Engineer: The target is a GIY-YIG domain-containing protein from Candidatus Ratteibacteria: MNASDCENFGEIGNFLQVIESWRQYENSPVTYFVVLNHSIPRLNGSSDILYIGYTENLGGENGRLWNYRYATEGNGNDFRIREYARRLVERGDSVSLRLCEQPPDGYSSHQYEGNLLKKFREEHWELPPWNSQG

The starting design is a 73-residue minibinder: HRRRRRQRIQREALLERIEEAIQVLERAGDPFHRYEIEQLRQIYDYIAYHDDVDDAFLESISRYVAMLLYLLS

Co-folded model of the target and the binder:
Amino acid sequence: MNASDCENFGEIGNFLQVIESWRQYENSPVTYFVVLNHSIPRLNGSSDILYIGYTENLGGENGRLWNYRYATEGNGNDFRIREYARRLVERGDSVSLRLCEQPPDGYSSHQYEGNLLKKFREEHWELPPWNSQG
Amino acid sequence: HRRRRRQRIQREALLERIEEAIQVLERAGDPFHRYEIEQLRQIYDYIAYHDDVDDAFLESISRYVAMLLYLLS
């Protein structure tokens, strides 16, 4: 399952640059991907998707981008994902953010995240590498 | 046979790399790595118990382990 195979996603830029620019984004519900510039091996097949997520609040203070931008050690998942992305960029890769504001018919953004996680696990026998597996 | 000796060397090298990967993830101390550590232990045990796995499987696991470390360390 590659990010380009999923409906209604658009790339909005480099992940680290987008979270830095959080003020430019409206507070809206989205499903999102954190994506590597190339496919990587999974237990079954390959994927370029590093993380599948959802938020009710993309922009604004205490929104999803704000939380990634200002996460510190001890803030759990947000800090970890930002630091993993930073290390990959330092190693010469590109990490992008893709958003879905209009999920397919009958899905909320939260339900679409759940559907994509289920499909990813069915195809690859695991969740994306930066998602909690448990 | 030369092929069996070569595969045994490849298996032993891969088992060492899996152990090293587990140690790296354990030293990070991140509870989100618990599943990956358990998965690597299961893969280790499978390869260590089955001496009849093919070379393509060993190569696939080697690439998976290397990329897992690249993404998580």
């Amino acid at each position: 399952m590659n990010a380009s195979d999923c409906e209604n996603f658009g790339e909005i830029g480099n992940f680290l640059q987008v979270i830095e620019s959080w003020r430019q984004y409206e507070n809206s519900p989205v499903t999102y991907f954190v994506v590597l510039n190339h496919s990587i091996p999974r237990l079954n097949g390959s994927s370029d998707i590093l993380y599948i997520g959802y938020t009710e609040n993309l922009g604004g203070e205490n929104g999803r981008l704000w939380n990634y931008r200002y996460a510190t050690e001890g803030n759990g998942n947000d800090f970890r994902i930002r630091e993993y992305a930073r290390r990959l960029v330092e190693r010469g890769d590109s990490v992008s953010l893709r958003l879905c504001e209009q999920p397919p018919d009958g899905y909320s953004s939260h339900q679409y995240e759940g559907n994509l996680l289920k499909k990813f696990r069915e195809e690859h026998w695991e969740l994306p590498p930066w998602n909690s597996q448990g | 046979h030369r092929r069996r000796r070569r595969q045994r060397i490849q298996r032993e090298a891969l088992l060492e790399r899996i152990e090293e990967a587990i140690q790296v993830l354990e030293r990070a101390g991140d509870p989100f790595h618990r599943y990956e550590i358990e998965q690597l232990r299961q893969i280790y045990d499978y390869i260590a118990y089955h001496d009849d796995v093919d070379d393509a499987f060993l190569e696939s696991i080697s690439r998976y382990v290397a990329m897992l470390l690249y993404l998580l360390s």

Where do they meet?

Analyst: The structures and all effects on binding here are computed, not measured. Binder helix 3 lays Y64 against target R42, L43 and E126, and Y70 and L71 against a patch that includes target I40, L50, L88 and P129. From binder helix 2, F32 reaches target R80 and S132, while Y35 meets target Q133.

Engineer: What happens with E to Y at position 36 and L to D at position 71?

Analyst: Predicted binding is far weaker, with no reliable placement on the target. Binder E36 only grazes the surface, whereas L71 nestles against target I40, L50 and P129. A carboxylate probably suits that nonpolar patch badly, though the two edits are not separated.

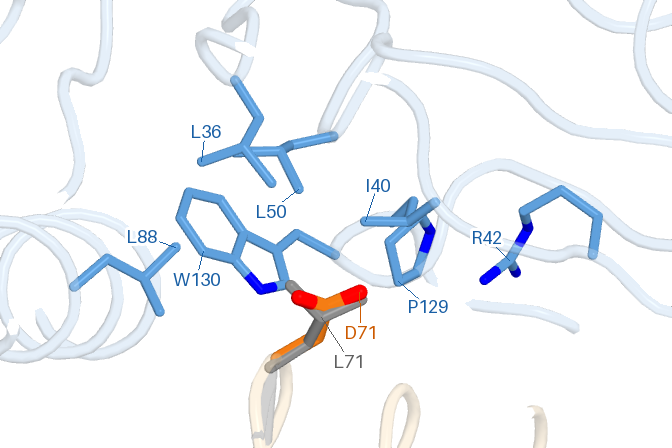
L to D at position 71, overlaid on the earlier pose, with the old side chain gray, the new one orange, and target residues including I40, L50 and P129 blue. These views use one predicted model apiece and draw its polar contacts as dashes; the text follows the consensus of the predictions, so the two can differ.

Engineer: And Y to R at position 35?

Analyst: That variant is a poorer predicted binder. Arginine still touches target Q133, as tyrosine does, but binder Q39 loses contact with target L43. The added charge may be unwelcome, although the contacts show no clear cause.

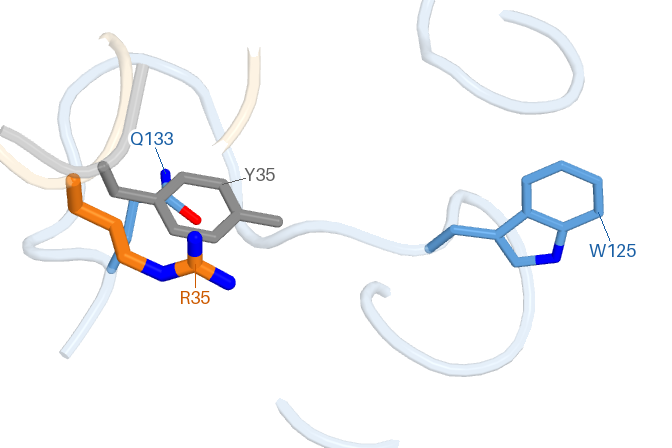
Y to R at position 35, beside target W125 and Q133.

Engineer: How about F to E at position 32 with L to M at position 72?

Analyst: The pair is predicted to be strongly deleterious, and its bound arrangement is uncertain. In the incumbent, F32 rests on target R80 and S132, and L72 on target Y84. Glutamate could in principle pair with arginine, but it gives up a broad aromatic face, plausibly the greater disruption of the two.

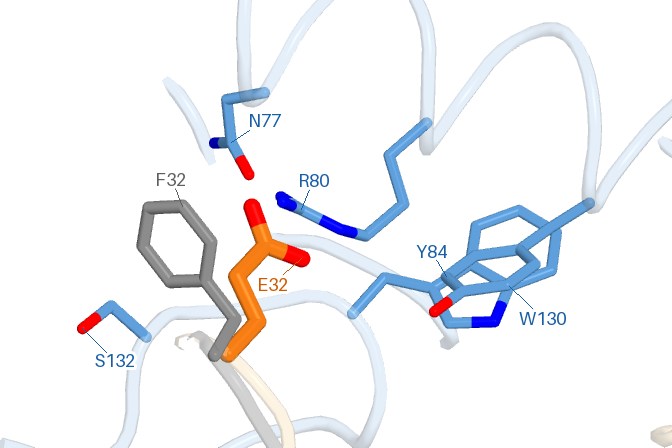
F to E at position 32, overlaid on the earlier pose near target R80, W130 and S132.

Engineer: What of D to T at position 30 and L to Y at position 71?

Analyst: Modelled binding is much weaker, and no dependable pose emerges. Threonine cannot reproduce the salt bridge from binder loop residue D30 to target R80, and tyrosine may be too bulky for the space L71 fills. Either could be responsible.

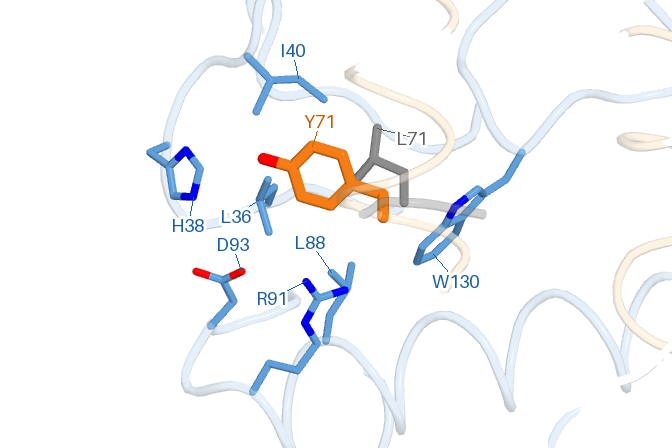
L to Y at position 71, among target I40, L88 and W130.

Engineer: Take F to L at position 32, plus Y to R at position 64.

Analyst: This is a far poorer predicted binder, without a trustworthy docking. Two aromatic contacts go at once, including binder Y64, which lies across target R42 and L43 and hydrogen bonds to E126. Arginine might also be repelled by target R42, but its share is unknown.

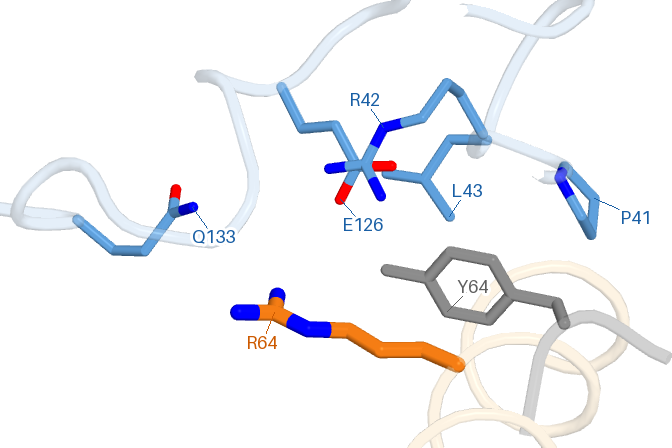
Y to R at position 64, near target R42, L43 and E126.

Engineer: What does S to E at position 73 do?

Analyst: It weakens predicted binding. This terminal binder residue trades a backbone hydrogen bond with target R91 for one with R87. Binder L71 gains target L88, while binder Q39 leaves target L43. The acidic side chain may draw the tail into a less favorable position.

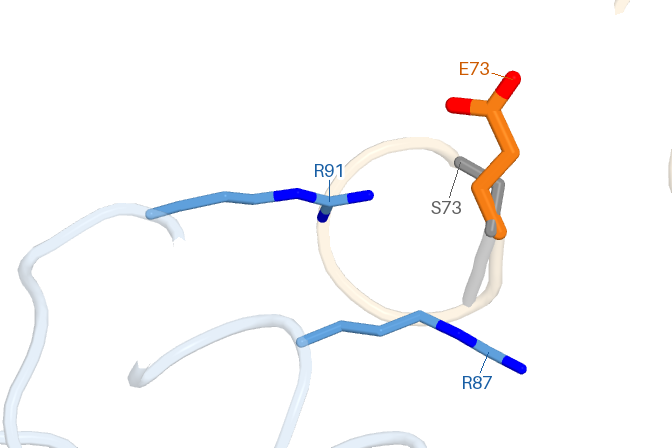
S to E at position 73, with target R87 and R91.

Engineer: And I to L at position 43 together with Y to I at position 70?

Analyst: Predicted binding falls sharply, leaving no credible pose. Binder I43 only brushes target L43, but binder Y70 leans on target L88 and R91 and hydrogen bonds to D93. Isoleucine has neither ring nor hydroxyl, making that edit the likelier, though unproven, cause.

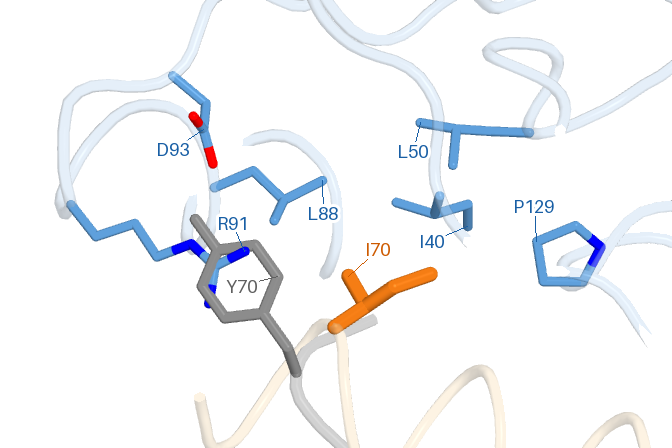
Y to I at position 70, near target L88, R91 and D93.

Engineer: How does Q to Y at position 39 fare?

Analyst: It is predicted to be highly deleterious. Binder Q39, in helix 2, sits against target L43, and with tyrosine the complex cannot be placed reliably. A rigid ring may not fit where a slimmer, flexible amide does.

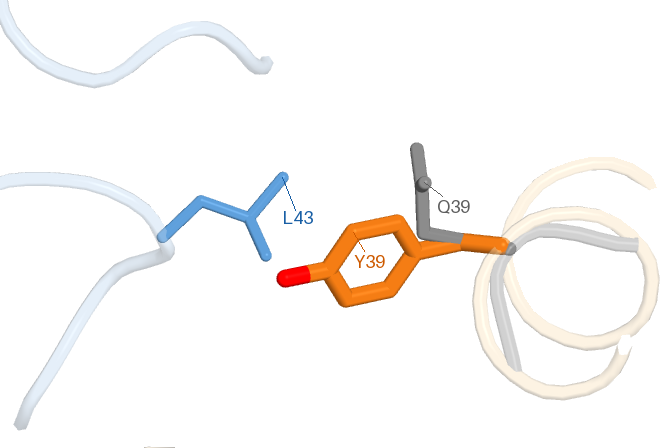
Q to Y at position 39, overlaid on the earlier pose beside target L43.

Engineer: What about L to H at position 71 and L to F at position 72?

Analyst: The variant is a much poorer predicted binder, with an unsettled pose. Histidine brings polarity to the nonpolar patch, and phenylalanine adds bulk beside target Y84. Every replacement of binder L71 so far accompanies a large loss, which suggests leucine fits well, though each has a companion edit.

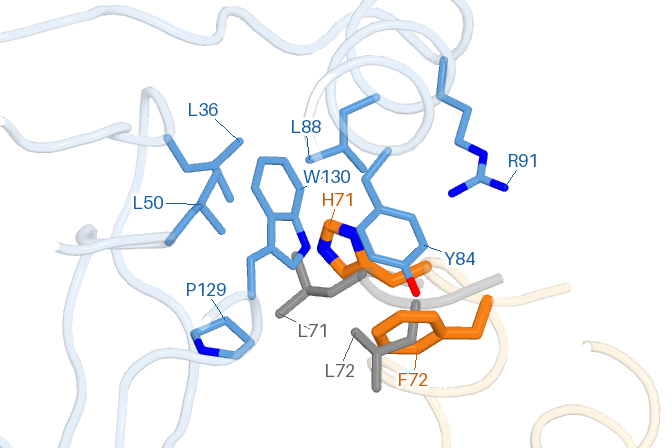
L to H at position 71 and L to F at position 72, overlaid on the earlier pose near target L50, Y84 and P129.

Engineer: And Y to F at position 64?

Analyst: Predicted binding is weaker. The ring stays on target R42 and L43, but both the contact and the hydrogen bond with target E126 disappear. Since only the hydroxyl is removed, its bond to that carboxylate appears useful.

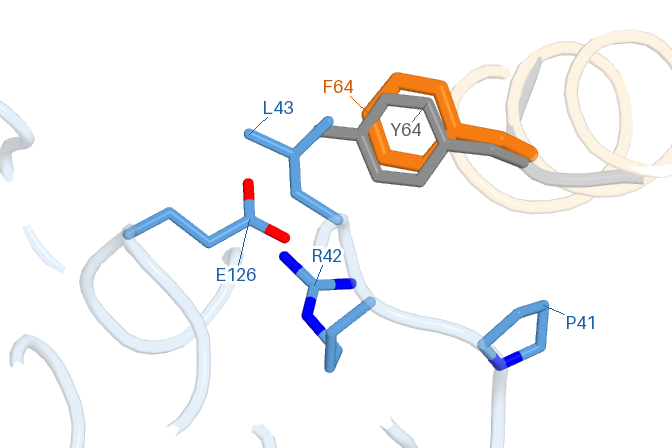
Y to F at position 64, with target P41, R42, L43 and E126.

Engineer: What comes of Y to V at position 35?

Analyst: It is predicted to be about neutral, so the starting design remains the incumbent. Valine keeps the contact with target Q133, suggesting a ring is unnecessary. Binder L71 gains target L88, and binder Q39 loses target L43. The arginine variant shares that loss, so it alone is a doubtful explanation for arginine's result.

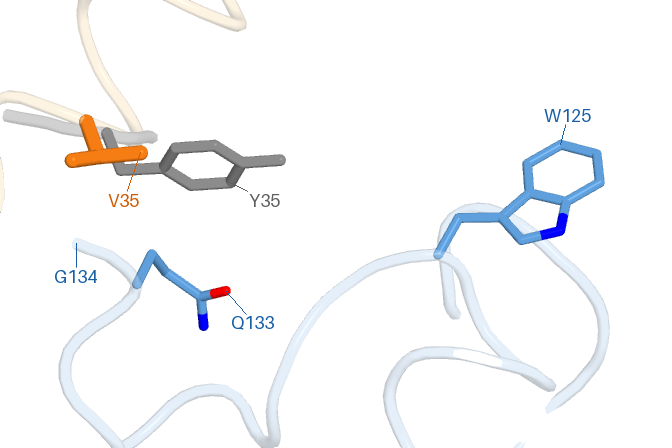
Y to V at position 35, beside target W125, Q133 and G134.

Engineer: How about S to H at position 60?

Analyst: Predicted binding is far stronger, and this variant becomes the incumbent. Serine, in helix 3, has no consistent target contact. Histidine reaches target P41 and hydrogen bonds to the backbone of R42, while binder L71 picks up target L88. The larger polar ring seems to add an anchor on a loop that serine is too short to engage.

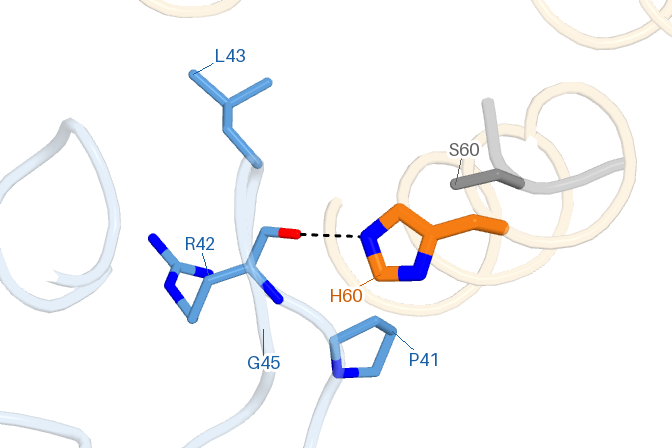
S to H at position 60, next to target P41, R42, L43 and G45.

Engineer: On that background, what does Q to Y at position 39 do?

Analyst: Again it gives a far poorer predicted binder. Tyrosine keeps contact with target L43, but binder E36 ends up near the like-charged target E126, and binder H33 loses its hydrogen bond to target Y84. Binder S73 swaps its backbone bond with target R91 for another hydrogen bond to it. These scattered changes suggest the ring shifts the binder's seating.

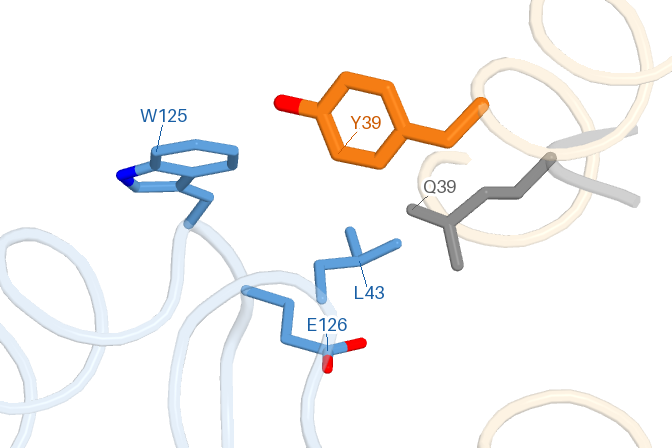
Q to Y at position 39, near target L43, W125 and E126.

Engineer: And Q to R at position 39 with Y to F at position 70?

Analyst: Together they are predicted to be strongly deleterious. Arginine still meets target L43, and phenylalanine retains the packing against target L88, R91 and D93, but the hydrogen bond to D93 is gone. The missing hydroxyl, the larger charged residue at binder position 39, or both may account for it.

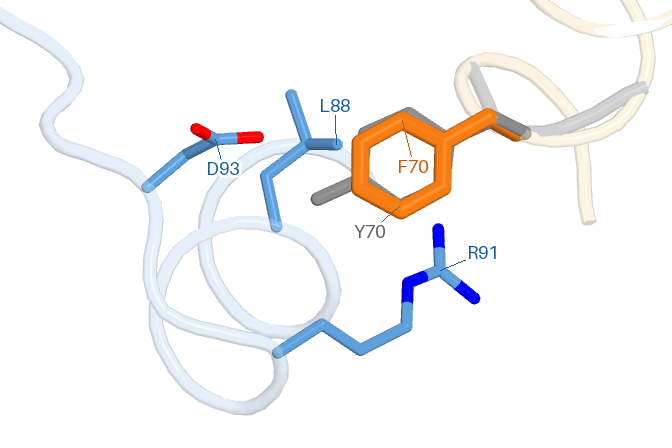
Y to F at position 70, with target L88, R91 and D93.

Engineer: What about E to M at position 36 and M to A at position 67?

Analyst: This is a better predicted binder, and both edits carry forward. Binder M36 settles against target Q133, which glutamate only skims. A67 keeps target P41 but gives up I40, and binder Q39 comes off target L43. Replacing an acid in the vicinity of target E126 with a nonpolar chain may help, but neither edit can be credited alone.

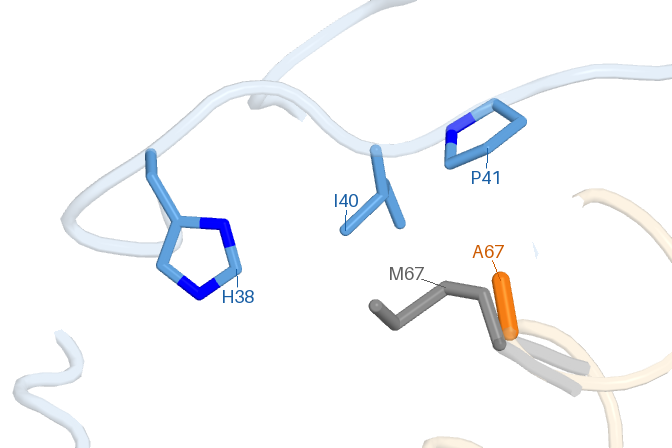
M to A at position 67, near target H38, I40 and P41.

Engineer: Then H to L at position 33, plus S to T at position 73?

Analyst: The pair is predicted to be beneficial and joins the incumbent. Leucine forfeits histidine's hydrogen bond to target Y84 and hardly reaches that ring, while threonine preserves the backbone hydrogen bond with target R91. These contacts do not explain the gain.

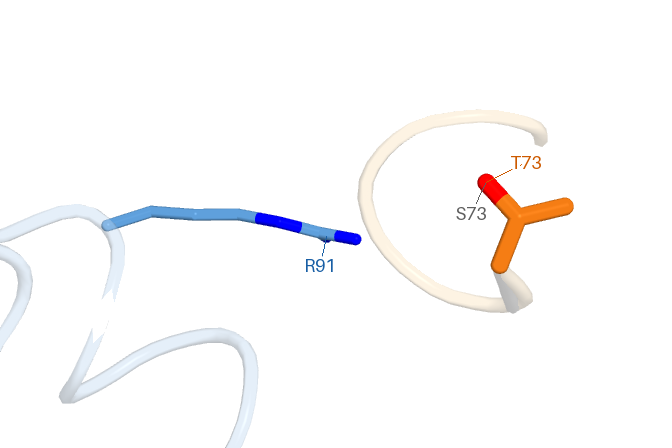
S to T at position 73, beside target R91.

Engineer: What happens with Y to W at position 64 and V to A at position 65?

Analyst: Predicted binding is weaker, so the incumbent stays. Tryptophan still lies on target R42 and L43 and hydrogen bonds to E126, but no longer packs against P41 or E126. Binder position 65 has no lasting contact either way. Elsewhere, binder Q39 loses a hydrogen bond to target E126, M36 moves from target Q133 to P129, and D30 regains its salt bridge with target R80. The larger ring may fit less snugly, though alanine could contribute.

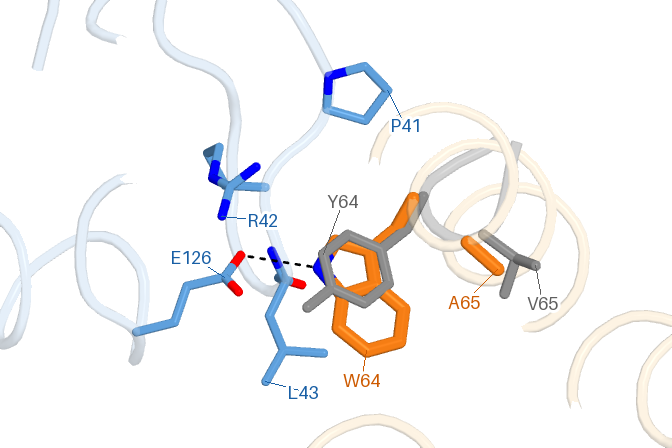
Y to W at position 64 and V to A at position 65, with target P41, R42, L43 and E126.

Engineer: Which design is best overall?

Analyst: The incumbent carrying L33, M36, H60, A67 and T73 is a far better predicted binder than the start, with a confidently modelled interface: HRRRRRQRIQREALLERIEEAIQVLERAGDPFLRYMIEQLRQIYDYIAYHDDVDDAFLEHISRYVAALLYLLT

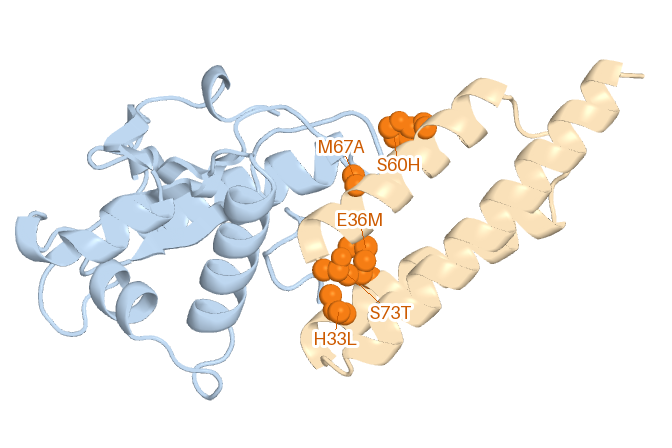
The whole final complex, target pale blue and binder pale orange, with side chains that differ from the start as orange spheres.

Engineer: So what does this target want from a binder?

Analyst: The predictions favor polar rings along helix 3. Histidine at position 60, the clearest single gain, hydrogen bonds to the backbone of target R42 and L43. Tyrosine at 64 covers that loop and bonds to target E126. On evidence from paired edits, they also favor tyrosine at 70 for target L88, R91 and D93, leucine at 71 for the nonpolar patch, and phenylalanine at 32 against target R80.

Binder position 39 does best as glutamine, which finally bonds to target E126, while 35 accepts tyrosine or valine. Methionine at 36 with alanine at 67, and leucine at 33 with threonine at 73, are supported only as pairs. The predictions disfavor tyrosine at 39, arginine at 35, glutamate at 73 and losing the hydroxyl at 64, and probably any charged, polar or bulky replacement at 71.